# A helical minibinder against rRNA adenine N(6)-methyltransferase

A tyrosine, with its broad ring and polar tip, distinguishes this site on rRNA adenine N(6)-methyltransferase. Around it lie leucines, a methionine and a cysteine, with arginines and a histidine nearby. A 66-residue minibinder meets this surface mainly through its second and third helices.

Target sequence: MLQKEVVDRMAAGPGSKVYGRLSVMLQAYCQVTSLFVVPPGAFRPPPKVDSAVVRLVPRDPASIGINDHRRFAEVVKAAFGQRRKTLRNALNNVVSAEQFIAAGVRPDARAAQLDVAEFVALAPAS

Starting binder: RIKLTEEIKEEIKKEGKKVKKDASPSEVMKHFLAALSKLAKKTGKPLSLSEEDLLELMDIFLENLN

Here is the predicted structure of the unmutated complex.
């Protein structure tokens, strides 16, 4: 059981205000299902914020395509480290122009606009 | 909120070394979640990790795959 805010970030999709690095990293490896919210009054002592129950089911590797876990983590970290910048700028010296083309990802997009599969495509095997 | 100590980071490193670097994503995540569960049991409390702490532990884990 986790804070609702953290669970919301785990489960967020592209374009959401809360979509970020945690969203991509968790969803790349797991199916994330938010089951229900637990209000503070259900605990003793009560926390100051809502809690939520989340289900994490590891994903089928054939459906994900991550071959180099460290590379994938590096690309996602760099993209969200400068989320206000275009991916071309945020991933300068991390992902080449050829890799953007191969992935079918626009270099002028921003990290919050890409889904998990697009991030996986940017970080093929080392 | 649990403070990331060197002891916690070393425990995550050890768990990562049990997993091959070419393991499937599902195998990687199963071991990572098991490691977090062990840490929760050791402290006797649910882990109250910030998003950044959780991401740092994931980084350490993935960097130390065997």
């Amino acid at each position: 059981m986790l804070q609702k805010e953290v669970v919301d970030r785990m489960a967020a999709g592209p374009g959401s205000k809360v979509y970020g690095r945690l969203s991509v990293m968790l969803q790349a490896y797991c199916q994330v299902t938010s089951l229900f919210v637990v209000p503070p009054g259900a605990f003793r002592p009560p926390p100051k914020v809502d809690s939520a129950v989340v289900r994490l089911v590891p994903r089928d590797p054939a459906s994900i395509g991550i071959n180099d876990h460290r590379r994938f983590a590096e690309v996602v970290k760099a993209a969200f480290g400068q989320r206000r910048k275009t991916l071309r700028n945020a991933l300068n010296n991390v992902v080449s122009a050829e890799q953007f083309i191969a992935a079918g990802v626009r270099p002028d997009a921003r990290a919050a606009q890409l889904d998990v599969a697009e991030f996986v495509a940017l970080a093929p095997a080392s | 909120r649990i403070k990331l100590t060197e002891e916690i980071k070393e425990e995550i490193k050890k768990e990562g070394k049990k997993v091959k670097k070419d393991a499937s994503p599902s195998e990687v995540m199963k071991h990572f979640l098991a490691a977090l569960s062990k840490l929760a049991k050791k402290t006797g409390k649910p882990l109250s990790l910030s998003e950044e702490d959780l991401l740092e532990l994931m980084d350490i884990f993935l960097e130390n795959l065997n």

All structures and binding effects described here are computed rather than measured. Each trial makes one or more replacements in the parent sequence, the best binder so far, and is judged against it.

## Helix 2 and the tyrosine patch

Trial 1 combines R to Q at position 1, K to R at position 17 and M to G at position 29. Of the old residues, only M29 in helix 2 keeps contact with the target, resting on the tyrosine, Y29, and on C30. The binder is predicted to show a large gain in affinity, and it becomes the parent sequence.

Glycine merely grazes target Y29 and P58, but its neighbours adjust. Binder L33 reaches target C30 and V57, and binder S26 trades its contact with P58 for a hydrogen bond to the R59 backbone. Removing bulk plausibly lets the helix settle closer, although this replacement is not tested alone.

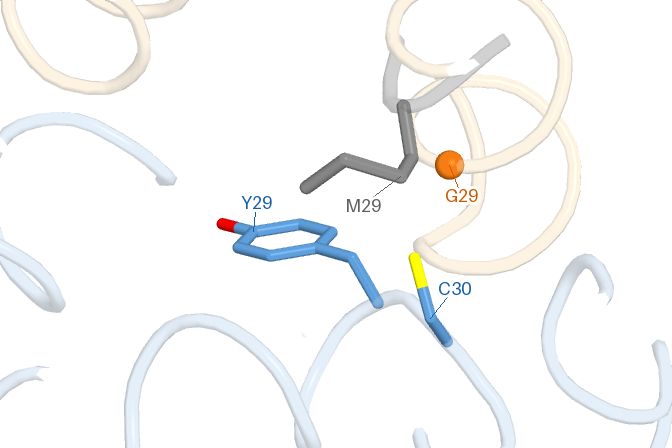
M to G at position 29 beside target Y29 and C30, with the old side chain gray, the new residue orange and the target's residues blue. The close-ups each come from a single predicted structure, whose polar contacts are dashed; the text goes by what most predictions agree on, which may be fewer bonds.

Trial 2 makes L to D at position 33, where leucine lies against target C30, L56, V57 and P58. The predicted affinity is lower, and the parent sequence stands. Aspartate retains only L56, and a short, charged side chain probably pays to shed water on so nonpolar a patch.

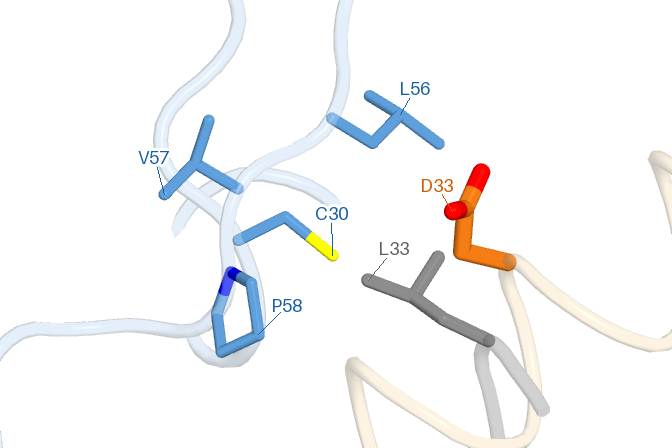
L to D at position 33, with target C30, L56, V57 and P58.

Trial 3 pairs L to I at position 33, on the same patch, with E to Y at position 51 in helix 3. The glutamate touches target L22 and forms a salt bridge with R9. Per the model, the pair probably impairs recognition, and it is set aside.

Isoleucine keeps all four partners. Tyrosine exchanges the salt bridge for a hydrogen bond to the backbone of target R21, while binder L55 loses target M25. Either altered branching or the bulky ring could disturb the fit.

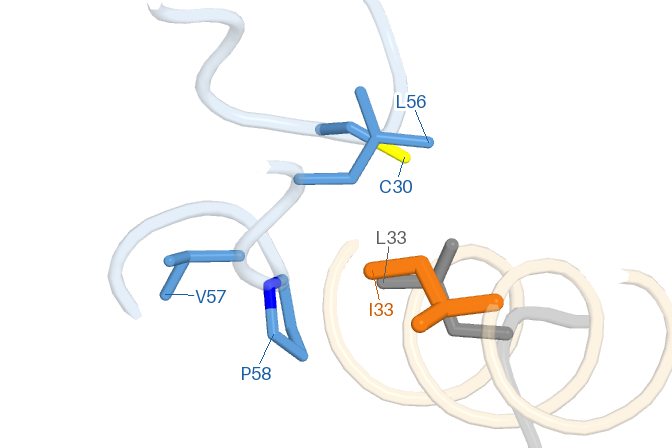
L to I at position 33, with target C30, L56, V57 and P58.

## Helix 3 and the surface around target L22

Trial 4 makes E to S at position 51 and D to N at position 59, whose acids pair with target R9 and R21, respectively. The prediction is that the binder may be about equally potent, so the parent sequence stays. Serine only brushes target V6, R9 and L22, and asparagine has no lasting partner. Both salt bridges seem dispensable, perhaps because water competes for these charges or because new contacts elsewhere compensate.

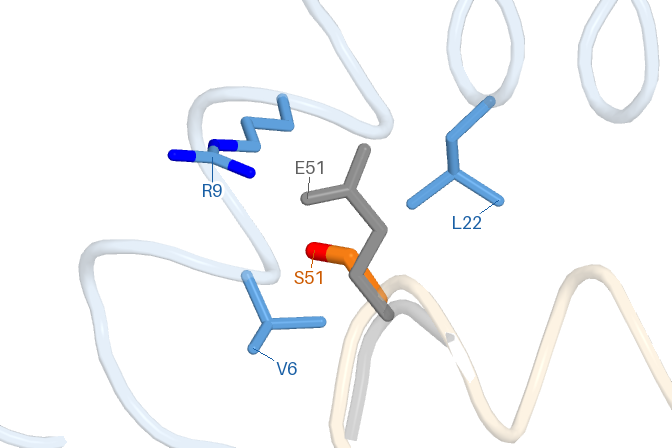
E to S at position 51, with target V6, R9 and L22.

Trial 5 makes K to R at position 13, off the interface in helix 1, and L to M at position 54, which touches target L22. A gain in affinity is predicted, and both replacements enter the parent sequence. Methionine still touches L22 and arginine finds no partner. The flexible methionine may fit more comfortably, but the contacts neither explain the gain nor assign it.

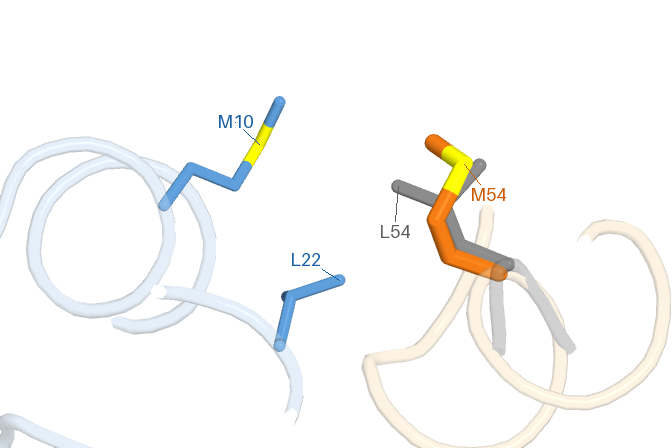
L to M at position 54, with target M10 and L22.

Trial 6 makes L to V at position 55, where leucine spans target R21, L22 and M25. The computed affinity is lower, and leucine stays. Valine, one carbon shorter, keeps R21 and L22 but misses M25, which suggests that this nonpolar contact matters.

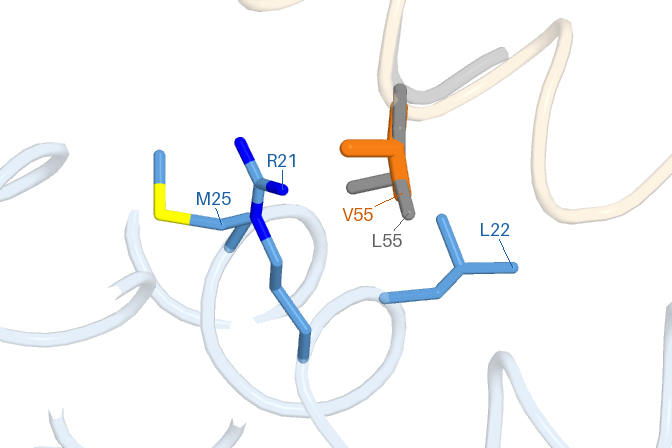
L to V at position 55, with target R21, L22 and M25.

Trial 7 combines E to S at position 51, the partner of target R9, with L to F at position 55, over R21, L22 and M25. Per the model, recognition is probably much impaired, and neither replacement is kept.

Serine hydrogen-bonds to R9, phenylalanine misses M25, and binder L62 leaves target Y29. Because the serine is tolerated in trial 4, suspicion falls on the ring: reaching M25 seems to depend on shape as well as size.

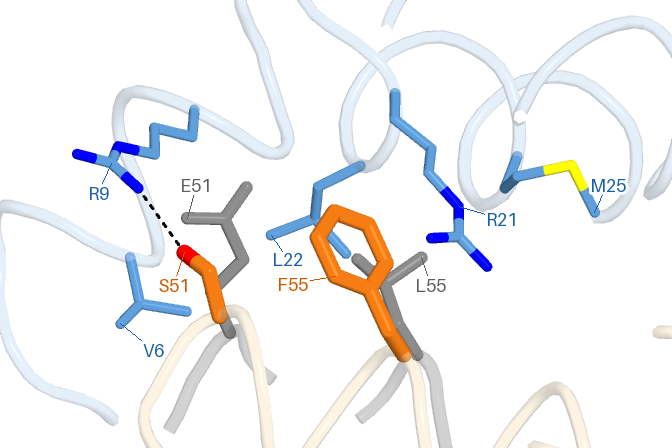
L to F at position 55 and E to S at position 51, with target V6, R9, R21, L22 and M25.

## The two contact helices and their surroundings

Trial 8 makes K to I at position 30, L to V at position 33 and M to L at position 58. The lysine touches target P58, the leucine covers the patch around C30, and the methionine rests on M25 and L26. The predicted affinity is far lower, and the parent sequence stands.

Isoleucine keeps P58, but valine only skims C30 and L56, and the new leucine loses L26. Binder L55 also slips off target M25. Shorter side chains probably loosen the packing of both helices, though their separate shares are unknown.

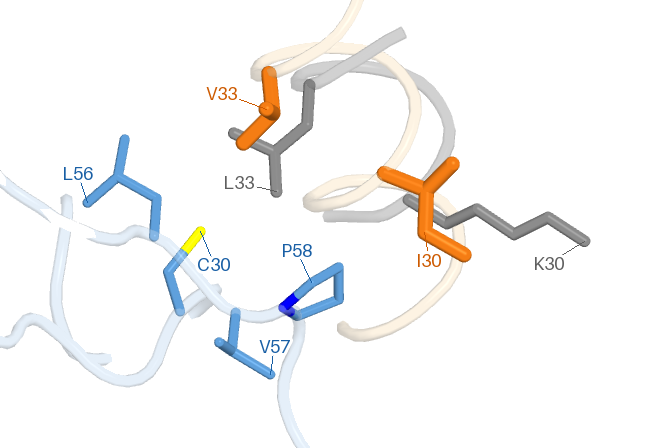
L to V at position 33 and K to I at position 30, with target C30, L56, V57 and P58.

Trial 9 makes E to P at position 6, a helix 1 residue with no regular target partner. The binder is expected to roughly match the parent sequence in affinity, and the replacement is not adopted. Proline makes no contact either. It often breaks helices, but is probably tolerated this close to the start of one.

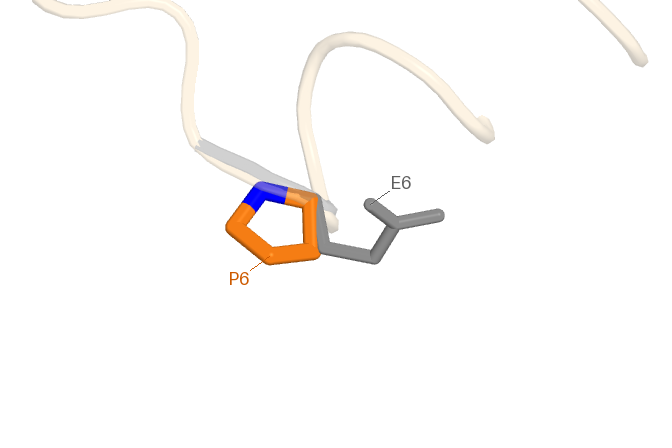
E to P at position 6, with no target residue near enough to draw.

Trial 10 makes D to N at position 22, a loop residue free of the target. The modelled affinity is about the same, and aspartate stays. Asparagine is also unengaged, so the charge here appears to matter little.

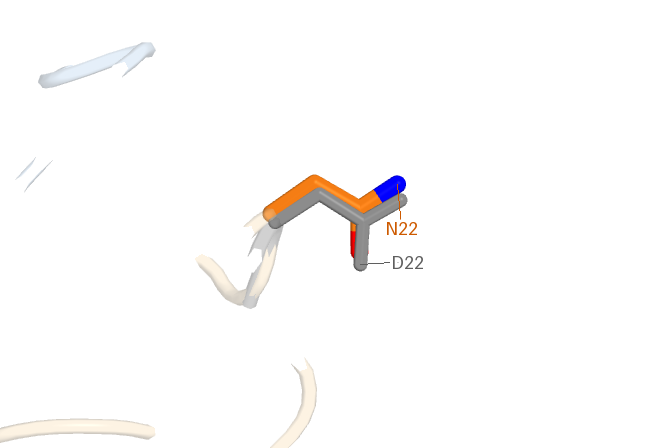
D to N at position 22, with no target residue in range.

## Around target Y29, H69 and M25

Trial 11 makes A to T at position 23, S to L at position 26 and L to W at position 62. The alanine's backbone hydrogen-bonds to target H69, the serine bonds to the R59 backbone and touches P61, and the leucine rests on Y29. Per the model, the set probably impairs recognition severely, and it is dropped.

Both hydrogen bonds vanish, and binder P25 loses target Y29 and I66. The new leucine lies along target P58, R59 and D60, while tryptophan spreads over M25, Y29, H69 and A73. The added bulk apparently cannot make up for the fit it displaces.

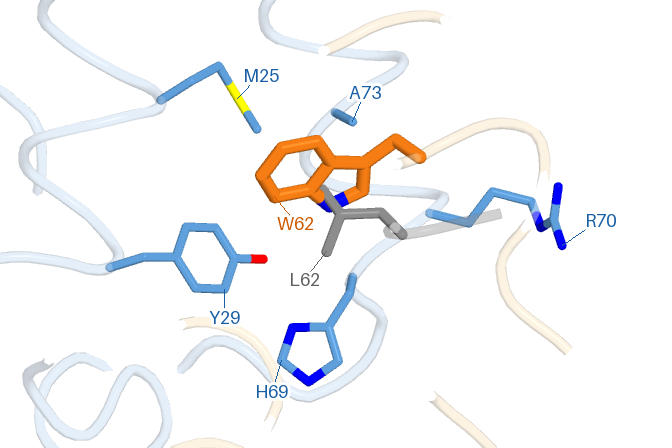
L to W at position 62, with target M25, Y29, H69, R70 and A73.

Trial 12 makes K to M at position 21, A to G at position 23 and L to E at position 55. The first two are loop residues at target H69, and the third covers R21, L22 and M25. The calculation suggests a less potent binder, so the parent sequence remains.

Methionine grazes H69 and R70, and glycine preserves the backbone hydrogen bond. Glutamate gains a salt bridge to R21 and a hydrogen bond to the L22 backbone, yet loses M25, as valine and phenylalanine do. Polar bonds seem a poor exchange for that contact, though a more flexible loop may also contribute.

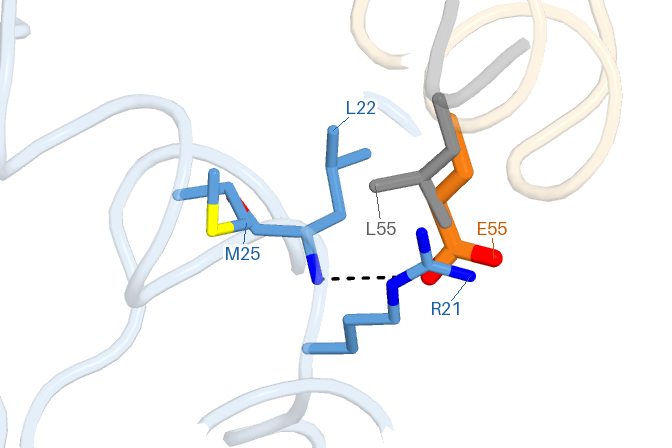
L to E at position 55, with target R21, L22 and M25.

Trial 13 makes G to L at position 29, L to Y at position 55 and L to V at position 65. The old residues sit by target Y29, M25 and H69, respectively. A large loss in affinity is predicted, and the set is discarded. The binder cannot be placed reliably, so there are no new contacts to read. Crowding at positions 29 and 55 would agree with earlier trials but remains conjecture.

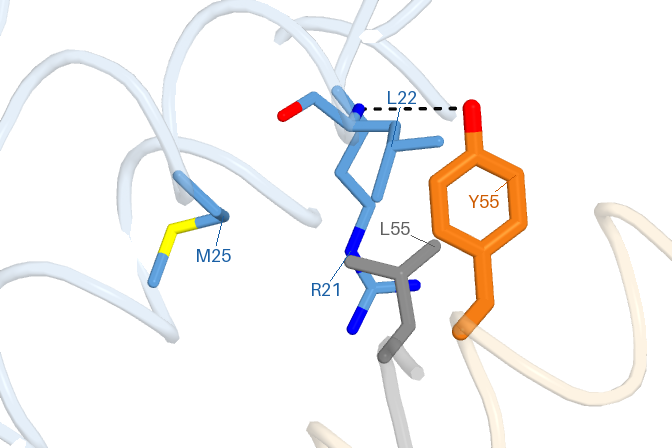
L to Y at position 55, with target R21, L22 and M25.

## The rim and outer faces

Trial 14 makes D to S at position 53, a helix 3 residue without a steady partner. The predicted affinity is essentially unchanged, and aspartate is retained. Serine likewise stays clear of the target, which probably accounts for the tolerance.

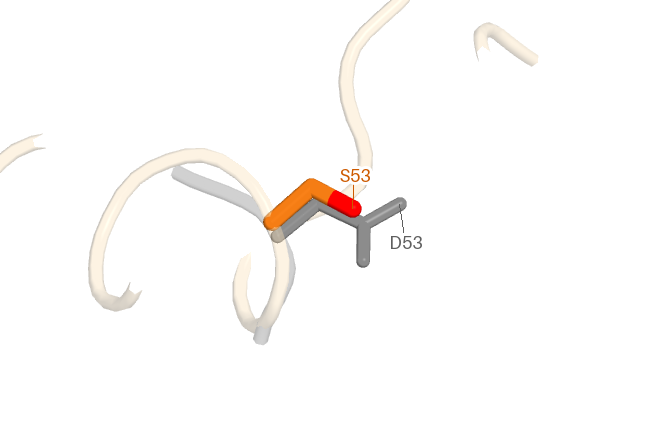
D to S at position 53, with no target residue near enough to draw.

Trial 15 makes S to D at position 48, in the loop before helix 3, where serine brushes target L2. Per the model, this probably enhances recognition, and it joins the parent sequence. Aspartate lightly touches target M1, L2 and Q3, too faintly to explain the gain. It might attract the amino terminus of the modelled target chain or stabilize the start of its own helix.

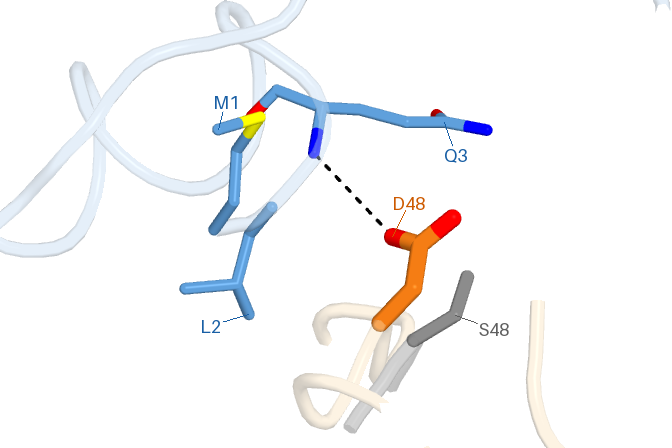
S to D at position 48, with target M1, L2 and Q3.

Trial 16 makes E to P at position 6, E to V at position 27 and S to E at position 37, all helical sites without lasting target contact. As modelled, the set may leave the binder about equally potent, and it is not carried forward. The new residues also stay unengaged, the likely reason for the parity.

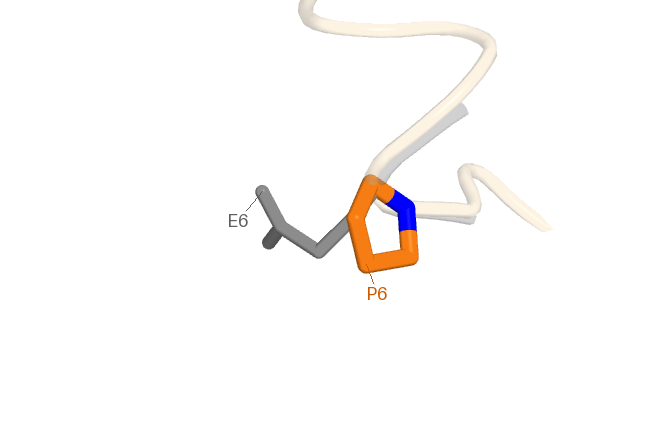
E to P at position 6, with no target residue in range.

Trial 17 isolates E to V at position 27, where the helix 2 glutamate has no target partner. The binder is expected to show near parity in affinity with the parent sequence, which is retained. Valine gains no contact, suggesting that a nonpolar side chain has nothing to cover here.

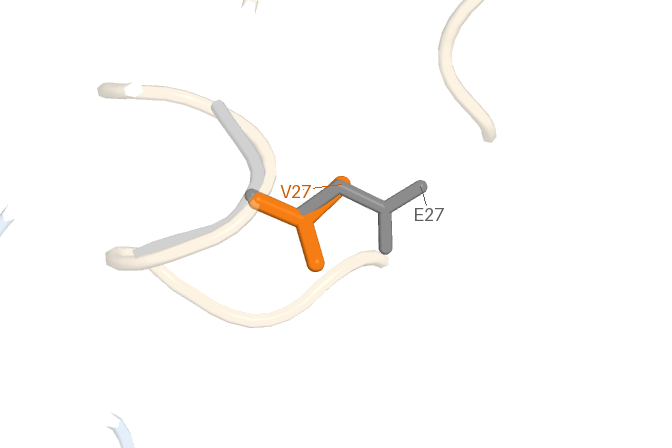
E to V at position 27, with no target residue close enough to show.

## The interface as a whole

The best design is that of trial 15, predicted to bind far better than the start and modelled with a confident interface. It carries R to Q at position 1, K to R at positions 13 and 17, M to G at position 29, S to D at position 48 and L to M at position 54.

Final binder: QIKLTEEIKEEIRKEGRKVKKDASPSEVGKHFLAALSKLAKKTGKPLDLSEEDMLELMDIFLENLN

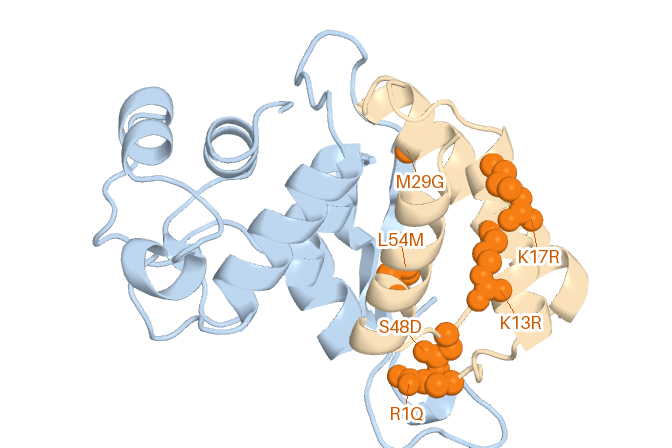
The final complex, with the target pale blue, the binder pale orange and the side chains that differ from the start as orange spheres.

The predictions favor closely fitted nonpolar side chains on two helices. Binder L33 covers target C30, L56, V57 and P58, while binder M54, L55 and M58 cover target L22, M25 and L26. Binder P25, V28 and L62 surround target Y29, and glycine at position 29 appears to allow a close approach.

At the edges, the favored design keeps hydrogen bonds from the binder's A23 backbone to target H69 and from binder S26 to the target's R59 backbone, and it places aspartate at position 48. The salt bridges from positions 51 and 59 appear negotiable. The predictions argue against charge or shortening at position 33, against any replacement at position 55 that gives up target M25 and, on the evidence of combined replacements only, against extra bulk around the target's tyrosine.